Target: winged helix-turn-helix transcriptional regulator, from Ligilactobacillus (the sequence may cover only one domain of it): MDFIRFGQLKKLLPDIAETTLTKQLRQLEKDKLIKRQVYPEVPPRVEYYLSPQGEAFKKVLDSIEEWGTNYIKYLQQTDN
Binder, starting design, a 71-residue minibinder: SSVARILAALSRLEDVAARVEGRGLDEDARLIARAFERVFDAIKDGASPDEIDRRHGELEDAVERFRRRLR

Every structure and binding outcome described here is a model's prediction, not a laboratory measurement.

### Trial 1: leucine 25 to lysine

Problem: The incumbent, meaning the best design so far, is the starting design. Its Leu25 lies in the loop between helices 1 and 2 and only grazes the target's Tyr71. The change is leucine 25 to lysine, a greasy side chain for a charged one. Is the variant worth pursuing for binding?

Solution: Not for binding; the prediction is essentially unchanged, and the incumbent stays. Lys25 makes no steady contact with the target. Leu25 had little contact to lose, which probably explains the indifference.

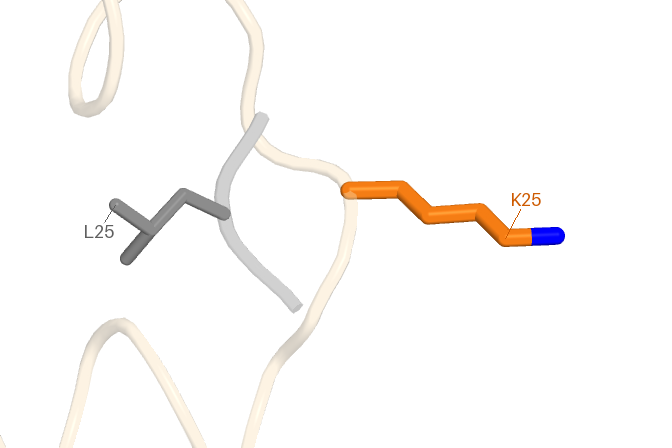
Leucine 25 to lysine, with the old side chain in gray and the new one in orange; no target residue, which would be blue, is close enough to be drawn. These views use one predicted model apiece and draw its polar contacts as dashes; the text follows the consensus of the predictions, so the two can differ.

### Trial 2: phenylalanine 40 to lysine, histidine 56 to alanine

Problem: On helix 2 of the binder, Phe40 packs against the target's Phe57. On helix 3, His56 packs against the target's Val60 and Ser63 and hydrogen-bonds to Ser63. The changes are phenylalanine 40 to lysine and histidine 56 to alanine. Is this a worse binder than the incumbent?

Solution: Yes, it is predicted to bind worse, and the incumbent stays. Lys40 still reaches the target's Phe57 and adds Leu33, but Ala56 merely brushes Val60. Alanine's side chain cannot hydrogen-bond, so the lost bond to Ser63 may matter. The two changes came together, though, and the blame can't be divided.

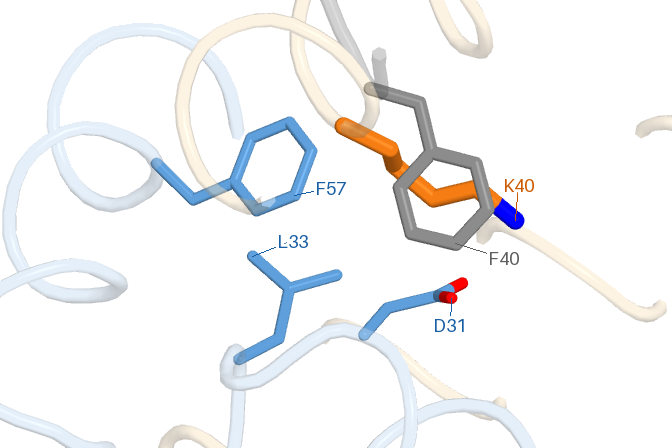
Phenylalanine 40 to lysine, shown with the target's Asp31, Leu33 and Phe57.

### Trial 3: phenylalanine 36 to asparagine, phenylalanine 40 to tryptophan

Problem: Phe36, on helix 2, sits among the target's Phe57, Val60, Leu61 and Ile64. Phe40, further along the same helix, packs against Phe57. The changes are phenylalanine 36 to asparagine and phenylalanine 40 to tryptophan. Is this pair a gain-of-affinity substitution?

Solution: No, it is predicted to reduce affinity, and by a wide margin. The incumbent stays. The model settles on no reliable placement for this variant, so there are no new contacts to read. A likely suspect is Asn36, small and polar in a greasy setting, but the pair was never separated.

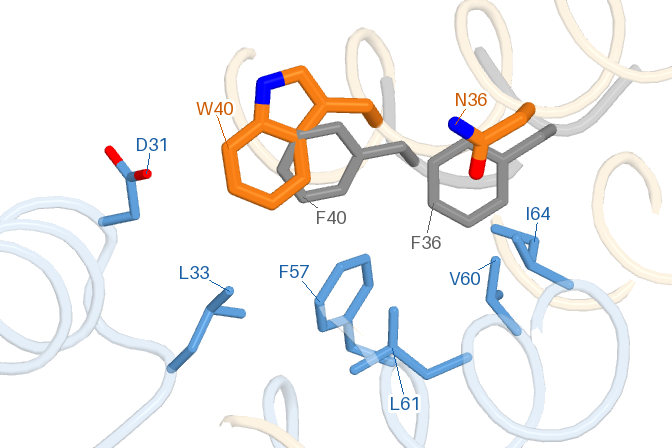
Phenylalanine 36 to asparagine and phenylalanine 40 to tryptophan, shown with the target's Asp31, Leu33, Phe57, Val60, Leu61 and Ile64.

### Trial 4: leucine 10 to isoleucine, valine 63 to methionine

Problem: Leu10, on helix 1, packs against the target's Leu28, Phe57 and Leu61. Val63, on helix 3, packs against Trp67. The changes are leucine 10 to isoleucine and valine 63 to methionine. Might this variant be expected to bind the target more poorly?

Solution: No; it is expected to bind better, and it becomes the incumbent. Ile10 now just grazes the target's Gln24. Met63 packs against Ser63, Ile64 and Trp67 of the target, and its backbone hydrogen-bonds to Trp67. Elsewhere, the binder's Arg5 gains a salt bridge with Glu65. Methionine is longer than valine, which may explain its wider reach, though the gain belongs to the pair.

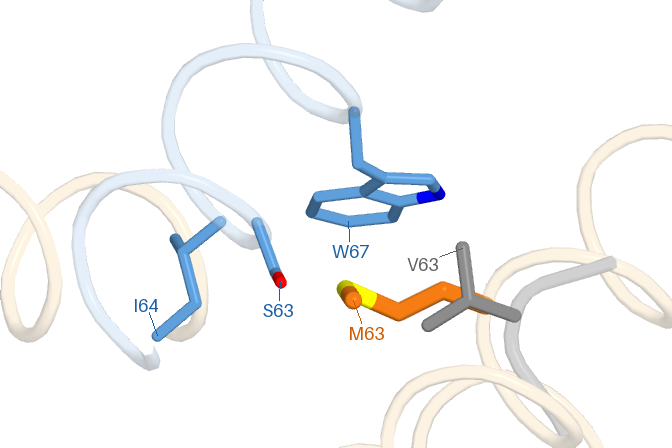
Valine 63 to methionine, shown with the target's Ser63, Ile64 and Trp67.

### Trial 5: isoleucine 43 to serine, leucine 59 to valine

Problem: Ile43, on helix 2, packs against the target's Ala56 and Phe57, while its backbone hydrogen-bonds to Gln53. Leu59, on helix 3, packs against Ile64. The changes are isoleucine 43 to serine and leucine 59 to valine. Will they let the binder engage the target more strongly?

Solution: No, less strongly, according to the prediction; the incumbent stays. Ser43 hydrogen-bonds to the backbone of the target's Asp31 and packs against Leu33, but leaves Ala56 and Phe57. Val59 only skims Ser63. Both new side chains are smaller, so lost greasy contact is a plausible cause, with the two shares unknown.

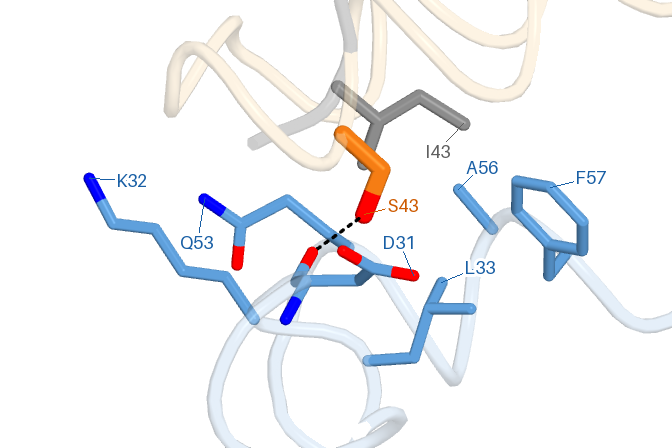
Isoleucine 43 to serine, shown with the target's Asp31, Lys32, Leu33, Gln53, Ala56 and Phe57.

### Trial 6: serine 2 to tyrosine, phenylalanine 40 to arginine

Problem: Ser2, at the start of helix 1, packs against the target's Leu50, and its backbone hydrogen-bonds to Asp2. Phe40 now packs against Leu28, Leu33 and Phe57. The changes are serine 2 to tyrosine and phenylalanine 40 to arginine. Is the variant worth pursuing for binding?

Solution: Yes, it is predicted to bind better, and it becomes the incumbent. Tyr2 keeps the backbone bond and packs against the target's Leu50, Lys58 and Leu61. Arg40 forms a salt bridge with Asp31 and rests on Leu33. A larger side chain at 2 and opposite charges at 40 could each help; this trial doesn't say which does.

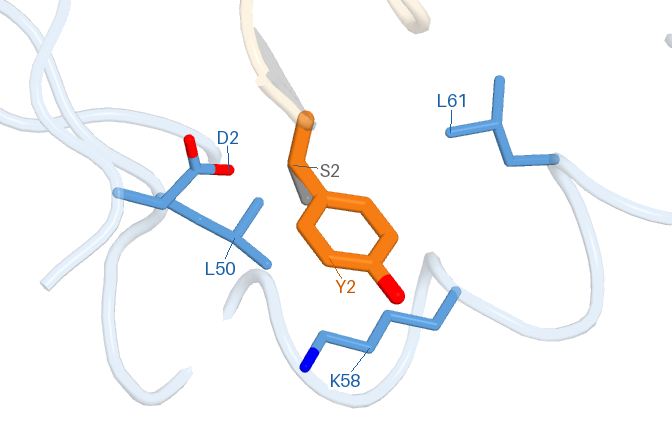
Serine 2 to tyrosine, shown with the target's Asp2, Leu50, Lys58 and Leu61.

### Trial 7: serine 1 to phenylalanine, glutamate 14 to threonine

Problem: Ser1, in the loop that opens the binder, packs against the target's Ile4. Glu14, on helix 1, just touches Gln24. The changes are serine 1 to phenylalanine and glutamate 14 to threonine. Is this a worse binder than the incumbent?

Solution: Yes, it is predicted to bind worse, and the incumbent stays. Phe1 packs against the target's Phe3 and Ile4, while Thr14 finds no steady partner. Nearby, Tyr2 loses its backbone bond to Asp2 and Val3 loses Ile34. The bulk of Phe1 may disturb its neighbors, though Thr14 could also contribute.

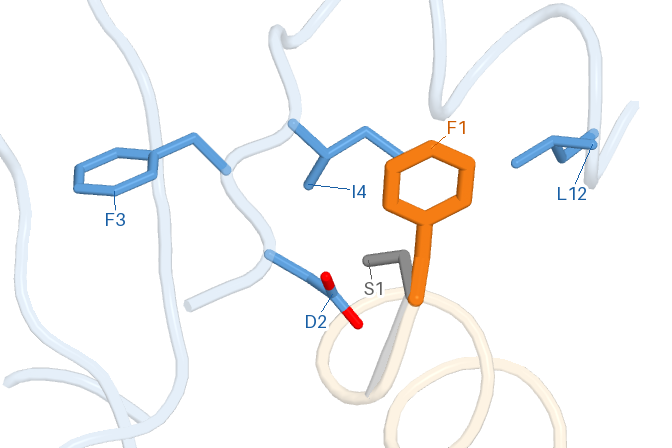
Serine 1 to phenylalanine, shown with the target's Asp2, Phe3, Ile4 and Leu12.

### Trial 8: tyrosine 2 to isoleucine, phenylalanine 66 to valine

Problem: Tyr2 packs against the target's Leu50, Lys58 and Leu61, with its backbone bonded to Asp2. Phe66, on helix 3, packs against Trp67. The changes are tyrosine 2 to isoleucine and phenylalanine 66 to valine. Is this pair a gain-of-affinity substitution?

Solution: No, it is predicted to reduce affinity, and the incumbent stays. Ile2 keeps the backbone bond, Leu50 and Leu61, but gives up the target's Lys58. Val66 still packs against Trp67. Each change swaps an aromatic ring for something smaller, so reduced contact area is a fair guess, without a verdict on either position alone.

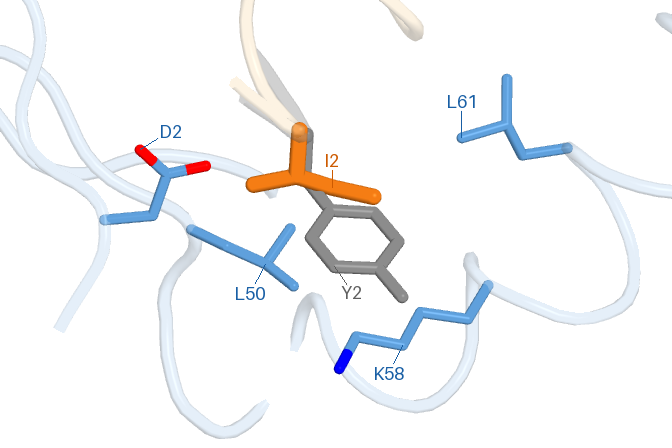
Tyrosine 2 to isoleucine, shown with the target's Asp2, Leu50, Lys58 and Leu61.

### Trial 9: arginine 12 to phenylalanine

Problem: Arg12, on helix 1, packs against the target's Gly68 and Ile72, and its side chain hydrogen-bonds to the backbone of Gly68. The change is arginine 12 to phenylalanine, which gives up both the charge and that bond. Might this variant be expected to bind the target more poorly?

Solution: No; it is expected to bind better, and it becomes the incumbent. Phe12 packs against the target's Trp67, Gly68, Tyr71 and Ile72. This change was made alone, so the predicted gain is its own. An aromatic ring probably suits a patch rich in aromatic and greasy residues.

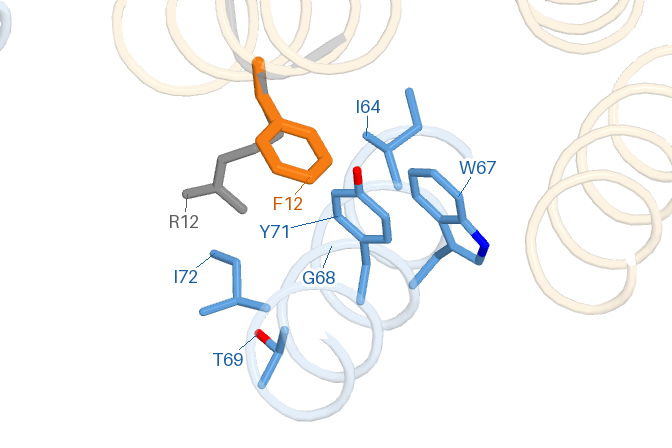
Arginine 12 to phenylalanine, shown with the target's Ile64, Trp67, Gly68, Thr69, Tyr71 and Ile72.

### Trial 10: alanine 4 to glycine, arginine 67 to threonine, arginine 71 to glutamine

Problem: Ala4, on helix 1, lightly touches the target's Ile4, Leu9, Leu12 and Leu13. Arg67, late in helix 3, grazes Trp67, and Arg71, the last residue, grazes Tyr74. The changes are alanine 4 to glycine, arginine 67 to threonine and arginine 71 to glutamine. Will they let the binder engage the target more strongly?

Solution: Yes, more strongly, according to the prediction, and this variant becomes the incumbent. Gly4 keeps only a light touch on the target's Leu9. Thr67 hydrogen-bonds to Trp67, and Gln71 packs against Tyr74. The firmer contacts at 67 and 71 may account for the gain, but three changes share it.

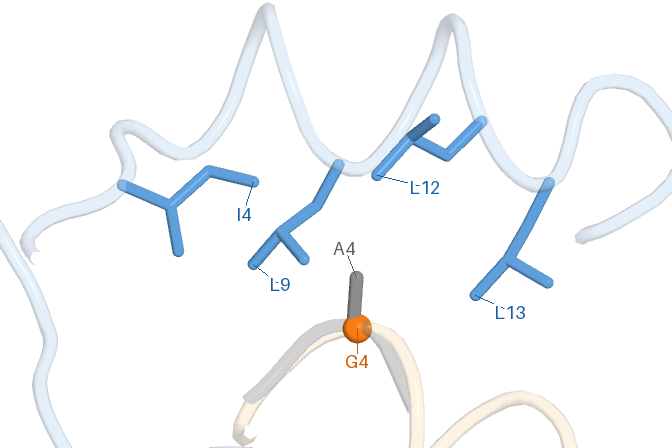
Alanine 4 to glycine, shown with the target's Ile4, Leu9, Leu12 and Leu13.

### Trial 11: alanine 8 to serine, glutamate 60 to threonine

Problem: Ala8, on helix 1, lightly touches the target's Leu13. Glu60, on helix 3, packs against Ser63 and hydrogen-bonds to it. The changes are alanine 8 to serine and glutamate 60 to threonine. Is the variant worth pursuing for binding?

Solution: Not for binding; it is predicted to be about unchanged, and the incumbent stays. Ser8 touches Leu13 as before, while Thr60 loses the hydrogen bond and only skims the target's Ser63. Elsewhere, Arg19 gains a salt bridge with Asp79, which may offset that loss.

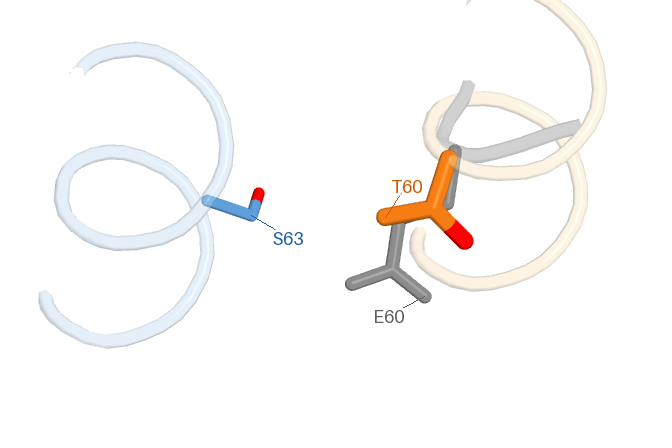
Glutamate 60 to threonine, shown with the target's Ser63.

### Trial 12: methionine 63 to tyrosine

Problem: Met63, on helix 3, packs against the target's Ser63, Ile64 and Trp67, and its backbone hydrogen-bonds to Trp67. The change is methionine 63 to tyrosine. Is this a worse binder than the incumbent?

Solution: No, it is predicted to bind about the same, and the incumbent stays. Tyr63 packs against the same three target residues. It gains a hydrogen bond to Ser63 but loses the backbone bond to Trp67. One bond replacing another, with the packing kept, may be why little changes.

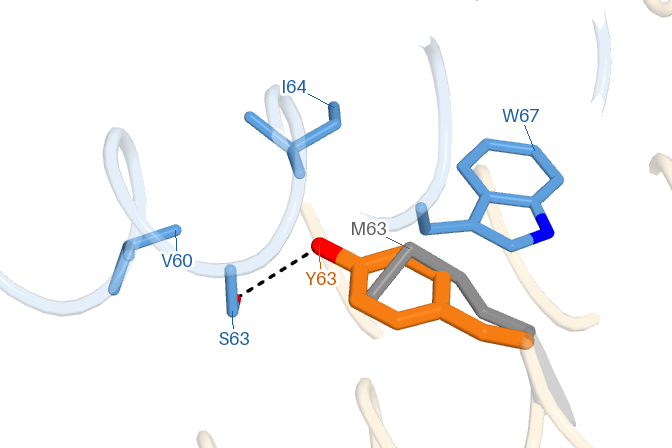
Methionine 63 to tyrosine, shown with the target's Val60, Ser63, Ile64 and Trp67.

### Trial 13: arginine 19 to lysine, valine 39 to serine

Problem: Arg19, on helix 1, packs against the target's Leu75. Val39, on helix 2, packs against Phe57 and Val60. The changes are arginine 19 to lysine and valine 39 to serine. Is this pair a gain-of-affinity substitution?

Solution: No, affinity is predicted to be about unchanged, and the incumbent stays. Lys19 still packs against the target's Leu75, as its similar length and charge would suggest. Ser39 only brushes Phe57 and Val60, and Ile43 loses its backbone bond to Gln53. The contacts don't explain why those losses cost so little.

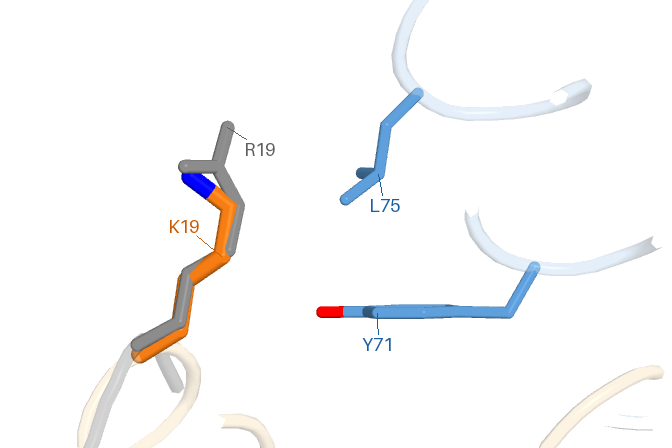
Arginine 19 to lysine, shown with the target's Tyr71 and Leu75.

### Trial 14: lysine 44 to glutamate, glutamate 60 to valine

Problem: Lys44, at the end of helix 2, packs against the target's Asp31. Glu60 again offers its packing and hydrogen bond to Ser63. The changes are lysine 44 to glutamate and glutamate 60 to valine. Might this variant be expected to bind the target more poorly?

Solution: Yes, much poorer binding is expected, and the incumbent stays. Glu44 sits near the target's Asp31, negative beside negative, and Val60 only skims Ser63. Repulsion at position 44 is a reasonable suspect, but the pair was not split.

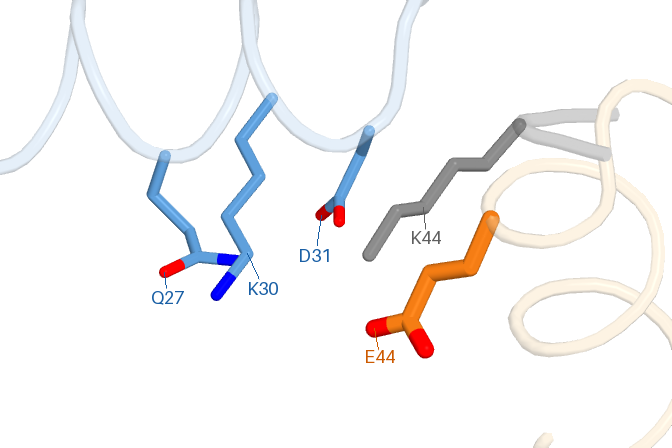
Lysine 44 to glutamate, shown with the target's Gln27, Lys30 and Asp31.

### Trial 15: arginine 19 to histidine, arginine 40 to isoleucine

Problem: Arg19 packs against the target's Leu75. Arg40, on helix 2, holds a salt bridge with Asp31 and packs against Phe57. The changes are arginine 19 to histidine and arginine 40 to isoleucine. Will they let the binder engage the target more strongly?

Solution: No, about as strongly, according to the prediction; the incumbent stays. His19 just grazes the target's Tyr71. Ile40 loses the salt bridge but packs against Asp31, Leu33 and Phe57. Greasy contact at 40 may stand in for the lost charge pairing.

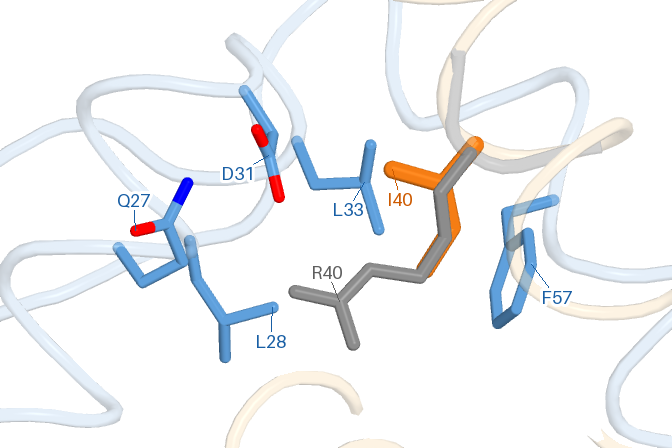
Arginine 40 to isoleucine, shown with the target's Gln27, Leu28, Asp31, Leu33 and Phe57.

### Trial 16: arginine 5 to valine, phenylalanine 36 to tyrosine

Problem: Arg5, on helix 1, forms salt bridges with the target's Asp62 and Glu65. Phe36 packs against Phe57 and Ile64. The changes are arginine 5 to valine and phenylalanine 36 to tyrosine. Is the variant worth pursuing for binding?

Solution: No, it is predicted to bind far worse, and the incumbent stays. The model offers no dependable placement, so new contacts can't be described. Valine carries no charge to pair with Asp62 and Glu65, which may weigh heavily, but Tyr36 could share the blame.

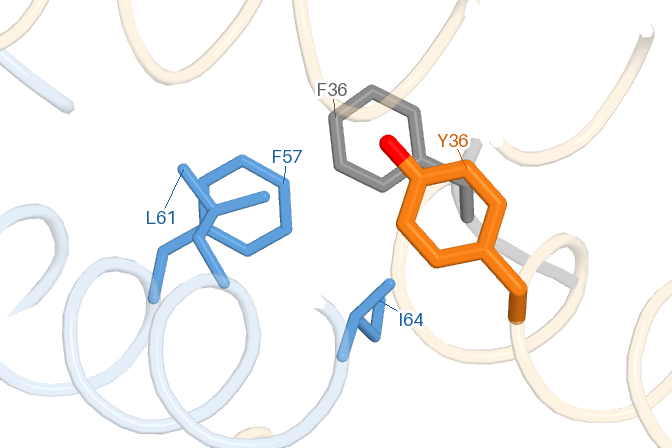
Phenylalanine 36 to tyrosine, shown with the target's Phe57, Leu61 and Ile64.

### Trial 17: phenylalanine 36 to tryptophan, methionine 63 to leucine

Problem: Phe36 packs against the target's Phe57 and Ile64. Met63 packs against Ser63, Ile64 and Trp67, with a backbone bond to Trp67. The changes are phenylalanine 36 to tryptophan and methionine 63 to leucine. Is this a worse binder than the incumbent?

Solution: No, it is predicted to bind about the same, and the incumbent stays. Trp36 packs against the target's Phe57, Val60 and Ile64. Leu63 keeps Ile64 and Trp67 but loses Ser63 and the backbone bond. Both positions stay greasy, which may be what preserves the binding.

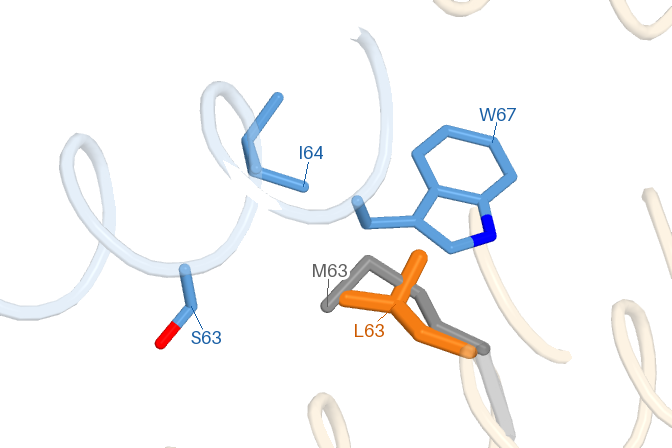
Methionine 63 to leucine, shown with the target's Ser63, Ile64 and Trp67.

### Trial 18: phenylalanine 36 to leucine, lysine 44 to arginine

Problem: Phe36 holds the same place against the target's Phe57 and Ile64, and Lys44 packs against Asp31. The changes are phenylalanine 36 to leucine and lysine 44 to arginine. Is this pair a gain-of-affinity substitution?

Solution: No, affinity is predicted to be about unchanged, and the incumbent stays. Leu36 keeps the target's Phe57 but not Ile64. Arg44 packs against Asp31 and Lys32. Position 36 remains greasy and position 44 positive, which probably accounts for the small effect.

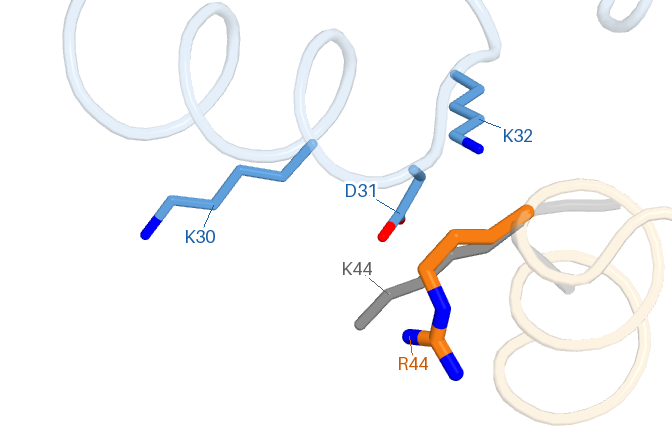
Lysine 44 to arginine, shown with the target's Lys30, Asp31 and Lys32.

### The overall best

The best design is the one from trial 10, predicted to bind far better than the starting design.

Binder, final design: SYVGRILAAISFLEDVAARVEGRGLDEDARLIARAFERVRDAIKDGASPDEIDRRHGELEDAMERFTRRLQ

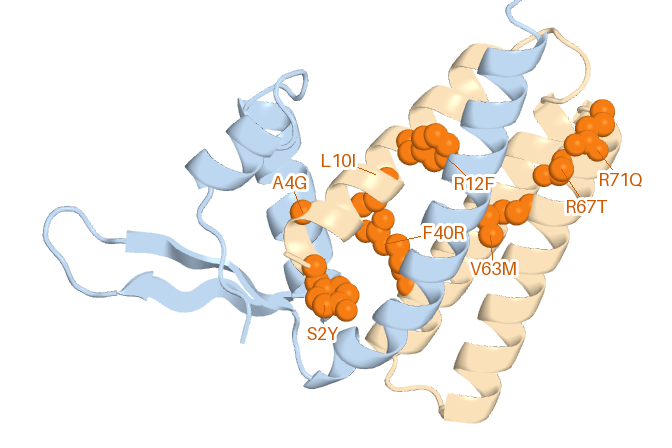
The whole final complex, with the target in pale blue, the binder in pale orange, and the side chains that differ from the start as orange spheres.

### What this target wants from a binder

The predictions favor a greasy, partly aromatic face on the binder, framed by well-placed charge. The clearest lesson is at position 12, where phenylalanine, tried alone, beats arginine against the target's Trp67, Gly68, Tyr71 and Ile72.

Position 36 appears to need a greasy side chain facing Phe57: tryptophan and leucine are tolerated there, while asparagine and tyrosine appear only in pairs that fail badly. Position 63 accepts methionine, tyrosine or leucine near Ile64 and Trp67. At position 2, tyrosine belongs to a pair that gains and isoleucine to one that loses, which hints at a large aromatic. Isoleucine 43 and leucine 59 are best left alone, since shrinking them together costs binding.

For charge, the predictions favor a positive residue at 44, near the target's Asp31, and arginine at 5, facing Asp62 and Glu65. The evidence against glutamate 44 and valine 5 comes from pairs, so it is suggestive rather than settled. Position 40 is more forgiving, with arginine and isoleucine predicted to be about equal. Near the end of helix 3, threonine 67 and glutamine 71 come with a gain, shared with glycine 4.

What to avoid, then, is polarity in the greasy center, negative charge beside Asp31, and perhaps extra bulk at position 1. Positions 19 and 25 seem to matter little.